Q: The target is a fungal EthD domain-containing protein.

Target sequence: MAAAAASKVSNGKSSVLKIVGLFRRKPGISREAFREYYETKHVKLFEQHVALPGVLRFSRRYLTQIDGMSSPLPTTTGGYDVIMEVWYKDRDLFESLRSKPNPEFTKIAIEDEEQFIDRNSMTMYFSDDVETKSGPWEV

Starting minibinder: MTESDAFSSPAYMIVFAQIQALPGDKDLLRRAMRAVREAMRKSRGDDILYRFYAAAYRELERLYNE

Co-folded model of the target and the binder:
């Protein structure tokens, strides 16, 4: 699955690879507690990324369902609480994750995710951003 | 713990990618190692965070000696 999508990204090292994650909070915690843990505890795992090249963007968009506007999709658990986005500087960097796993590192990362994320809800996508350019959209 | 790949953990994917972006530049690797060691020192009292930075340091050390 990921290999086919990743193969459509540029053949060179210059293409930015963008990944989107959709996560739901751990059962039993509030959206406020979820956001607080993410922003004050979990992101500390990534503080070194400002000193280390390779990840160009790391962001979270916290979601609140609009009353009366939801369109239920076939899911087992309902909607998502956050859209996470990460950009890698090139595809070679991303592909190295497949060939050189680090079990100790992975185990600790999962342990932190289990503090606030429903890991069974986690899904990850490659994204290709397209924007209508008819006016200034940013503030 | 399972032998799930890097794609099962977003935090792992992000941090590991940052570490892997430092190929062969020993000066850059040394600077990264100093930064992570400082982060370890600052994270005493947060067991998960300390262990995470310790594992990151160990991975940087592996790359440095590669």
């Amino acid at each position: 699955m990921a290999a086919a999508a990743a193969s459509k990204v540029s053949n060179g090292k210059s293409s930015v690879l963008k990944i989107v994650g959709l996560f739901r909070r751990k059962p039993g915690i509030s959206r406020e507690a979820f956001r607080e843990y993410y922003e004050t505890k979990h992101v500390k795992l990534f503080e070194q990324h400002v000193a280390l090249p390779g990840v160009l963007r790391f962001s979270r968009r916290y979601l609140t369902q609009i009353d009366g506007m939801s369109s239920p999709l076939p899911t087992t658990t309902g909607g998502y609480d956050v859209i996470m986005e990460v950009w890698y500087k090139d595809r070679d960097l991303f592909e190295s994750l497949r060939s050189k796993p680090n079990p100790e590192f992975t185990k600790i990362a999962i342990e932190d995710e289990e503090q606030f994320i429903d890991r069974n809800s986690m899904t990850m996508y490659f994204s290709d951003d397209v924007e209508t350019k008819s006016g200034p959209w940013e503030v | 713990m399972t032998e799930s790949d890097a794609f099962s953990s977003p935090a792992y994917m992000i941090v590991f990618a940052q570490i892997q972006a430092l190929p062969g530049d020993k000066d850059l690797l040394r600077r990264a190692m100093r930064a992570v060691r400082e982060a370890m020192r600052k994270s005493r009292g947060d067991d998960i965070l300390y262990r995470f930075y310790a594992a990151a340091y160990r991975e940087l050390e592996r790359l440095y000696n590669e």

All structures and binding effects discussed here are computed predictions, not measurements.

What does Asp5Glu do to the binder?

A: Computed binding stays about level, so the starting design remains the running best. Asp5, in helix 1, has no stable target contact, and the longer glutamate only grazes the target's Thr106 and Ile110.

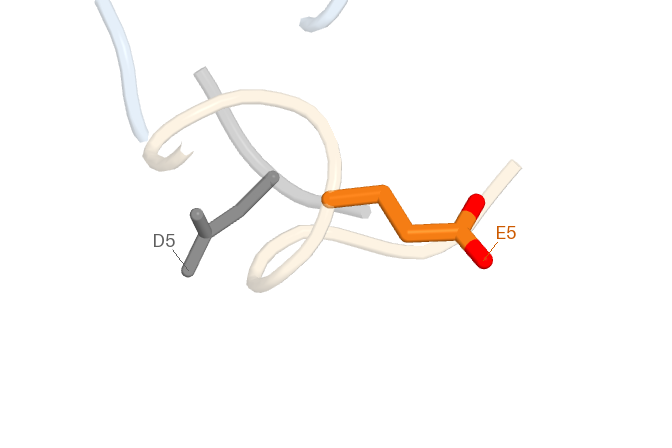
Asp5Glu, with the old side chain gray and the new one orange; target residues, otherwise blue, are too distant to draw. Dashes in these pictures mark polar contacts in a single prediction; the text follows the consensus of the predictions, so the two can differ.

Q: What about Ala6Gln/Ala17Ser/Ala55Asp?

A: Predicted affinity falls sharply. Ala6 has no steady partner, but Ala17 in helix 2 rests against target Tyr88 and Leu93, and Ala55 in helix 4 against target Glu104 and Phe105. The mutant cannot be placed reliably. Serine may be too polar for its patch, and aspartate may repel Glu104.

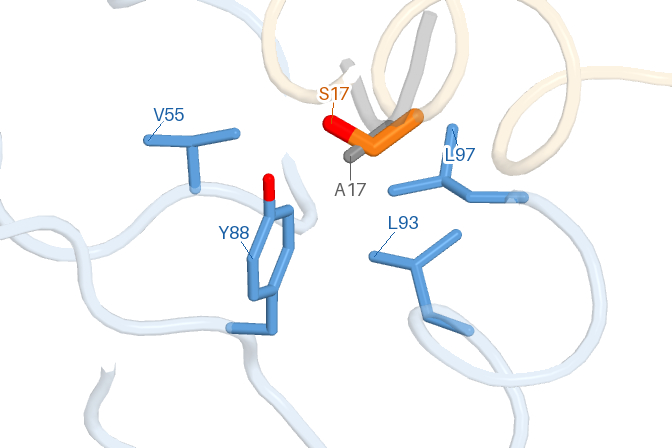
Ala17Ser with target Val55, Tyr88, Leu93 and Leu97.

Q: And Tyr12Lys/Asp46Thr/Arg51Ser?

A: This is predicted to diminish binding greatly. Binder Tyr12 hydrogen-bonds to the target's Asn102 backbone and lies against its Phe105 and Thr106, while Asp46 and Arg51 form salt bridges with target Lys41 and Glu111. The new arrangement is uncertain, but losing the ring and both charges plausibly explains the drop.

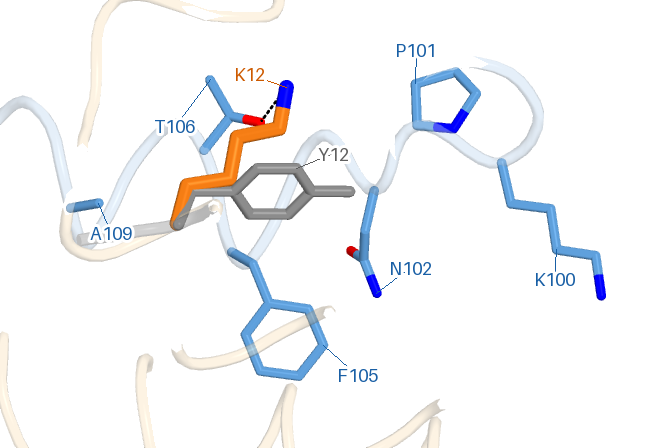
Tyr12Lys with target Asn102, Phe105 and Thr106.

Q: How does Ser9His/Ala55His fare?

A: Computed binding goes down. Ser9, in a binder loop, hydrogen-bonds to target Glu113, and Ala55 sits against target Phe105. Histidine may be too bulky at either site, though there is no dependable pose to show it.

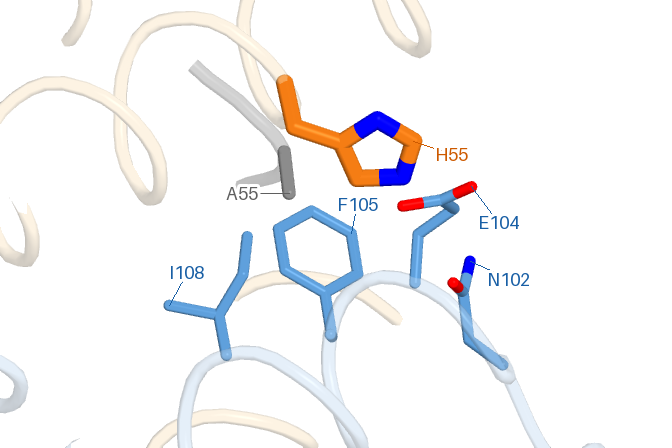
Ala55His with target Asn102, Glu104, Phe105 and Ile108.

Q: What happens with Val15Thr/Phe52Ile?

A: Predicted affinity falls. Val15 touches target Phe46 and Phe105, while Phe52 in helix 4 spans target Leu45, Phe105, Ile108 and Ala109. The mutant's contacts are unresolved; an added hydroxyl or a lost ring could each suit this hydrophobic surface less well.

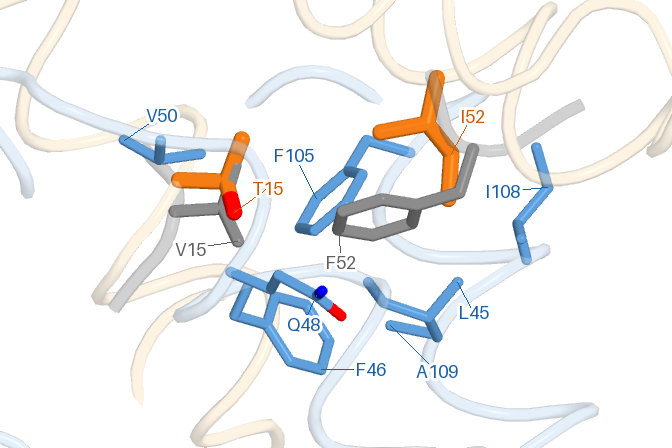
Val15Thr/Phe52Ile with target Leu45, Phe46, Phe105 and Ile108.

Q: What does Gln20Arg do?

A: Computed binding hardly moves, so it is not kept. Gln20 in helix 2 just brushes target Ser96 and Lys100, whereas arginine hydrogen-bonds to both backbones. Packing is gained and lost elsewhere, so the effects may cancel.

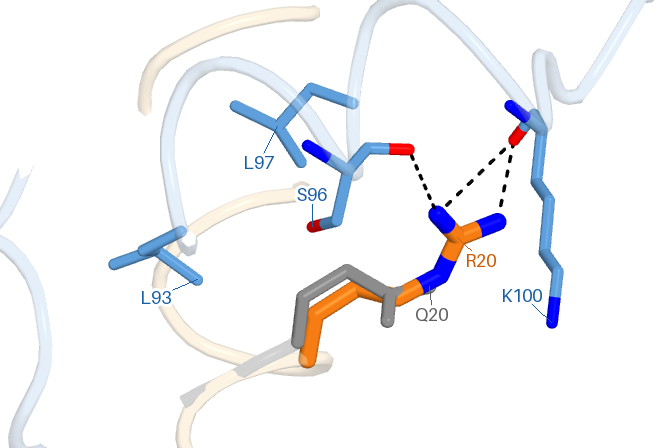
Gln20Arg with target Leu93, Ser96, Leu97 and Lys100.

Q: And Ser8Asp?

A: Predicted affinity is essentially unchanged. Either residue at this helix 1 position hydrogen-bonds to target Arg119 through its backbone, which may be why the swap matters little.

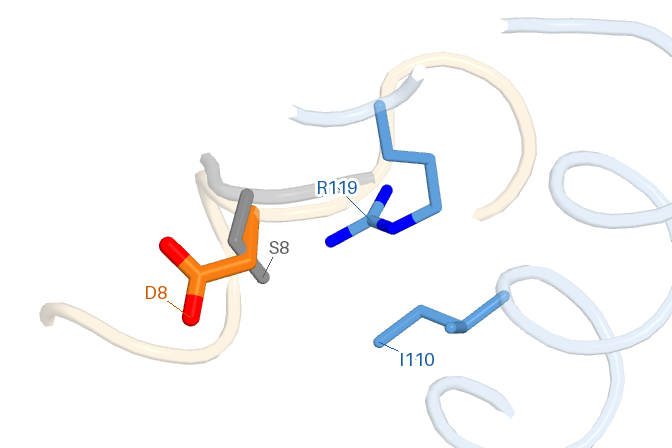
Ser8Asp with target Ile110 and Arg119.

Q: How about Met1Asp/Gln20Asn/Ala55Lys?

A: Computed binding goes down steeply, and no trustworthy pose emerges. Met1 and Gln20 have little target contact to lose. Ala55 does touch the target, and its replacement recurs in losing mutants, suggesting limited room there, although other mutations always accompany it.

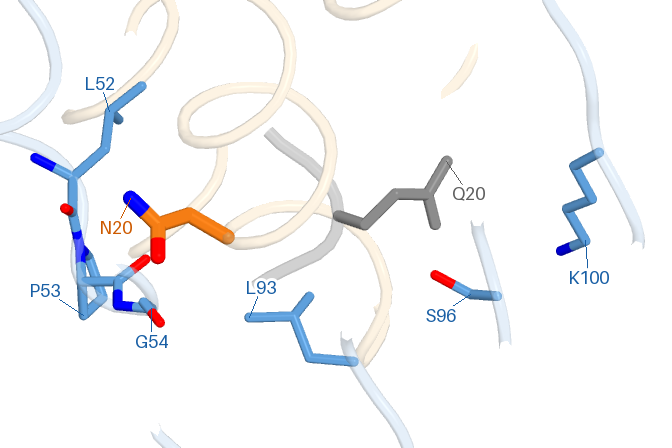
Gln20Asn, overlaid on the earlier design's pose, with target Leu93, Ser96 and Lys100.

Q: What does Ile48Gln do alone?

A: It is predicted to diminish binding. Ile48 in helix 4 lies against target Glu111, Asp112 and Gln115. Although these are polar, their side chains have nonpolar stretches that isoleucine may cover better. Where glutamine would sit is unclear.

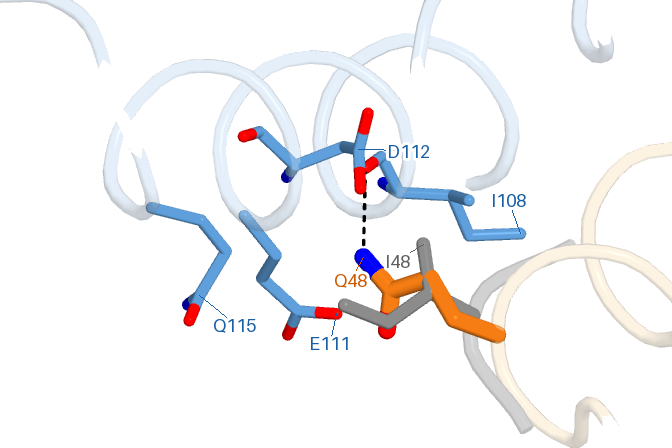
Ile48Gln with target Ile108, Glu111, Asp112 and Gln115.

Q: And Ile19Arg/Phe52Val?

A: Predicted affinity falls. Binder Ile19 and Phe52 meet target Phe105 from helices 2 and 4. The mutant has no reliable placement, but adding a charge and shrinking a large hydrophobic side chain could each spoil packing around that ring.

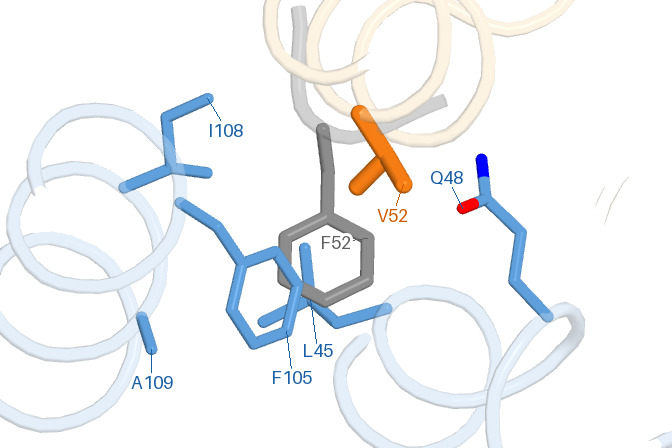
Phe52Val with target Leu45, Phe105, Ile108 and Ala109.

Q: What comes of Asp5Glu/Phe16Asn?

A: Computed binding goes up greatly, and this becomes the running best. Phe16 in helix 2 contacts target Leu97, Lys100, Asn102 and Phe105; asparagine only skims Leu97 and Lys100, and Glu5 grazes target Thr106. Since Asp5Glu alone is neutral, Phe16Asn is the likely cause. Some contacts disappear elsewhere, but binder Ser8, Ser9 and Ala11 gain new ones with target Arg119, Ile110 and Glu113, respectively. Removing the ring may let that segment settle closer.

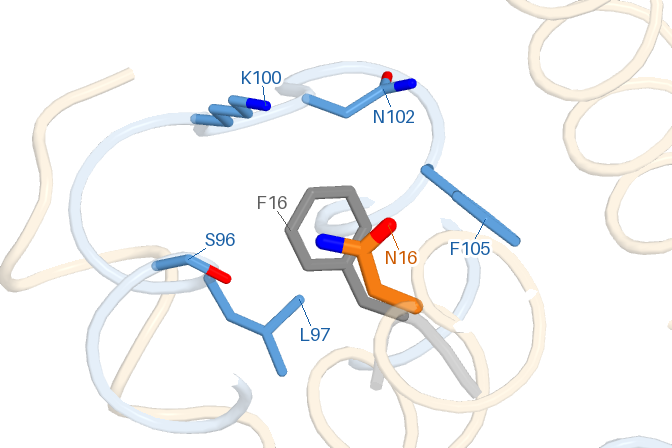
Phe16Asn with target Leu97, Lys100, Asn102 and Phe105.

Q: On that background, what about Glu5His/Asn16Trp/Leu49Trp?

A: Predicted affinity falls a long way, leaving the pose in doubt. Glu5 and Asn16 scarcely reach the target, while Leu49 in helix 4 leans on target Lys44 and Leu45. Tryptophan returns a large ring to position 16 and might also crowd position 49.

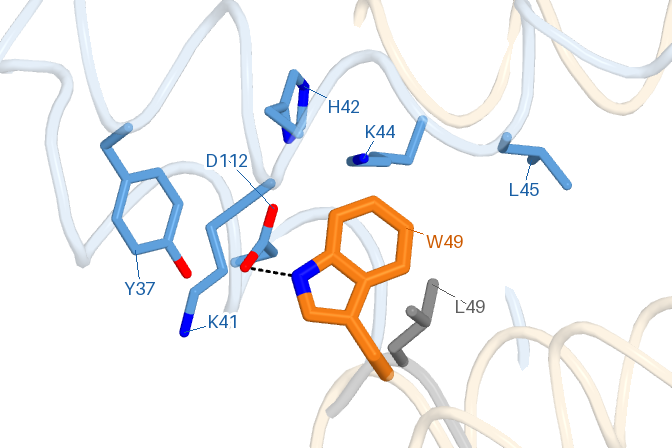
Leu49Trp with target Lys41, Lys44, Leu45 and Asp112.

Q: How does Gln18Trp fare?

A: It is predicted to diminish binding severely. Gln18 in helix 2 hydrogen-bonds to the target's Phe46 backbone and fits against its Leu52 and Val55. Tryptophan cannot be positioned with confidence, but its rigid ring probably cannot reproduce that bond in the same space.

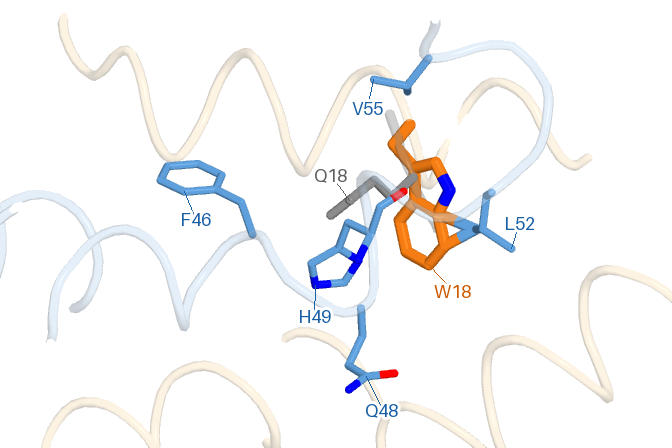
Gln18Trp with target Phe46, His49, Leu52 and Val55.

Q: And Pro23Ala?

A: Predicted affinity rises, and Ala23 joins the running best. Neither residue makes steady target contact from this loop after helix 2. Elsewhere, binder Ile14 trades target Phe58 for Met84, and binder Ala39 gains target Gln48, among other shifts. A more flexible loop might help the helices adjust, but the contacts give no clear explanation.

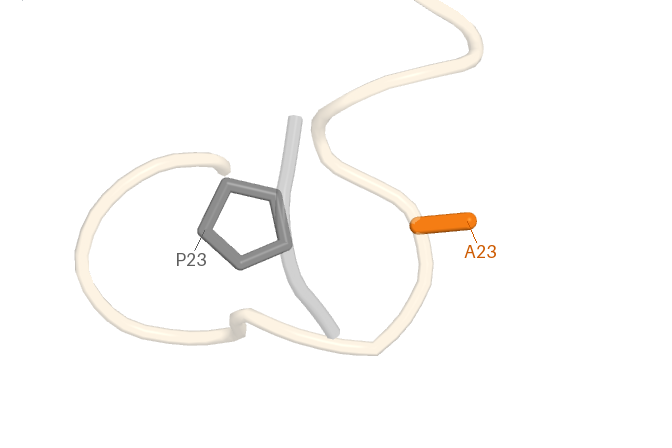
Pro23Ala, with the old binder overlaid on the new pose and no target residue near enough to draw.

Q: What does Ala11His/Tyr53Asp/Ala56Val do?

A: Computed binding goes down sharply. Ala11 in helix 2 sits against target Phe46 and Glu113; histidine reaches further, hydrogen-bonding to target Tyr38, His42 and Glu113. Asp53 hydrogen-bonds to target Gln48 but loses tyrosine's bond to the target's Lys44 backbone. Val56 keeps target Phe105 and adds His49. Burying a polar histidine or losing the tyrosine may cost more than the new contacts return.

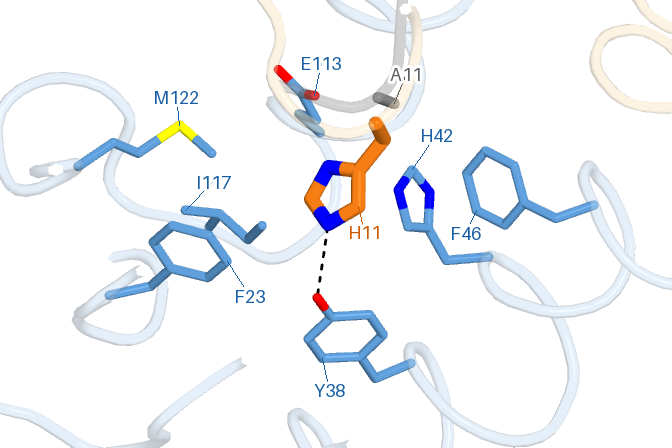
Ala11His with target Phe23, Tyr38, His42, Phe46 and Glu113.

Q: What about Val15Ala/Ala17Met/Arg41Lys?

A: This is predicted to boost binding, and all three mutations are carried forward. Ala15 keeps valine's contact with target Phe46 but loses His49. Ala17 by now touches target Phe94 and Leu97, whereas methionine reaches Tyr88, Leu93 and Phe94, perhaps filling that hydrophobic patch better. Position 41 in helix 3 has no steady partner either way. No single mutation can be credited.

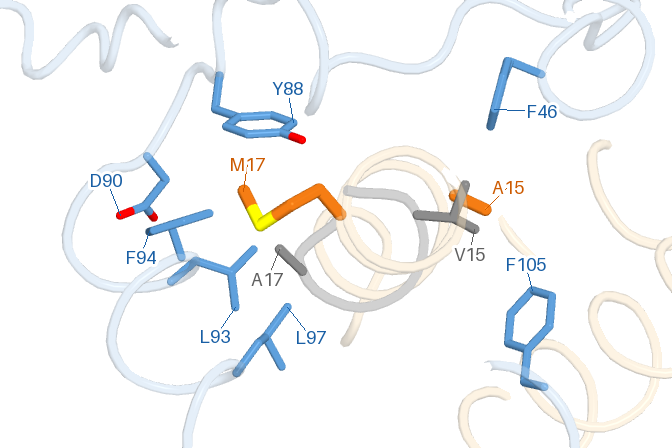
Val15Ala/Ala17Met with target Phe46, Tyr88, Leu93 and Phe94.

Q: And Ala32Asp/Leu49Ile?

A: Predicted affinity holds about steady, so the running best stands. Ala32 in helix 3 hardly reaches target Val50 and Leu52; aspartate meets Leu52 and hydrogen-bonds to target His49. Binder Ile49 keeps target Leu45 but loses Lys44. The gains and losses may offset each other.

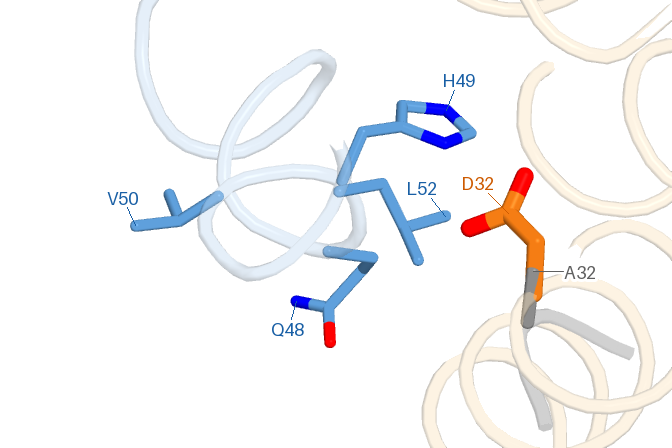
Ala32Asp with target Gln48, His49, Val50 and Leu52.

Q: Which design is best overall?

A: The one carrying Asp5Glu/Val15Ala/Phe16Asn/Ala17Met/Pro23Ala/Arg41Lys. Its predicted affinity is far above the starting design's, and its interface is modelled with confidence.

Final sequence: MTESEAFSSPAYMIANMQIQALAGDKDLLRRAMRAVREAMKKSRGDDILYRFYAAAYRELERLYNE

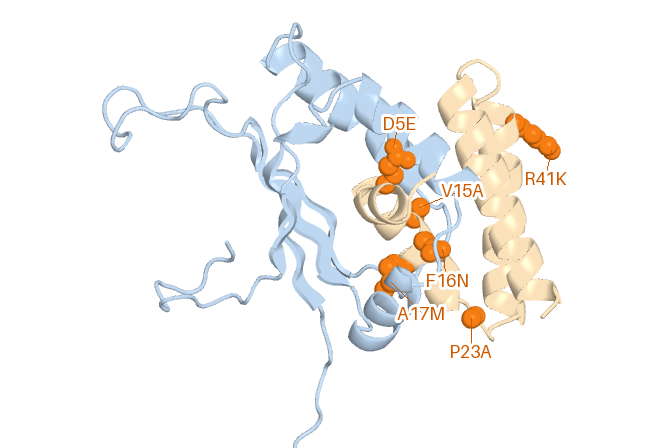
The final complex, with the target pale blue, the binder pale orange and the mutated side chains as orange spheres.

Q: What does this target want from a binder?

A: The predictions favor hydrophobic packing from helices 2 and 4. Binder Pro10 meets target Phe23, Met122 and Met124; binder Ala11, Ile14 and Ala15 cover target Phe46; and binder Met17 reaches target Tyr88, Leu93 and Phe94. The binder's aromatic Tyr12 and Phe52 join its Ile19 around target Phe105. Position 48 prefers isoleucine to glutamine, while 49 appears to accept leucine or isoleucine.

Around this core, they favor hydrogen bonds from binder Ser8 and Ser9 to target Arg119 and Glu113, and from binder Gln18 and Tyr53 to the target backbone. Binder Asp46, Arg51 and Arg58 complement the charges of target Lys41, Glu111 and Glu104.

Within the binder, the predictions favor asparagine over a large ring at 16 and alanine over proline at 23, and argue against tryptophan at 18. More tentatively, since these mutations come in groups, they discourage enlarging Ala11 or Ala55, shrinking Phe52, or placing charges beside the target's Phe105.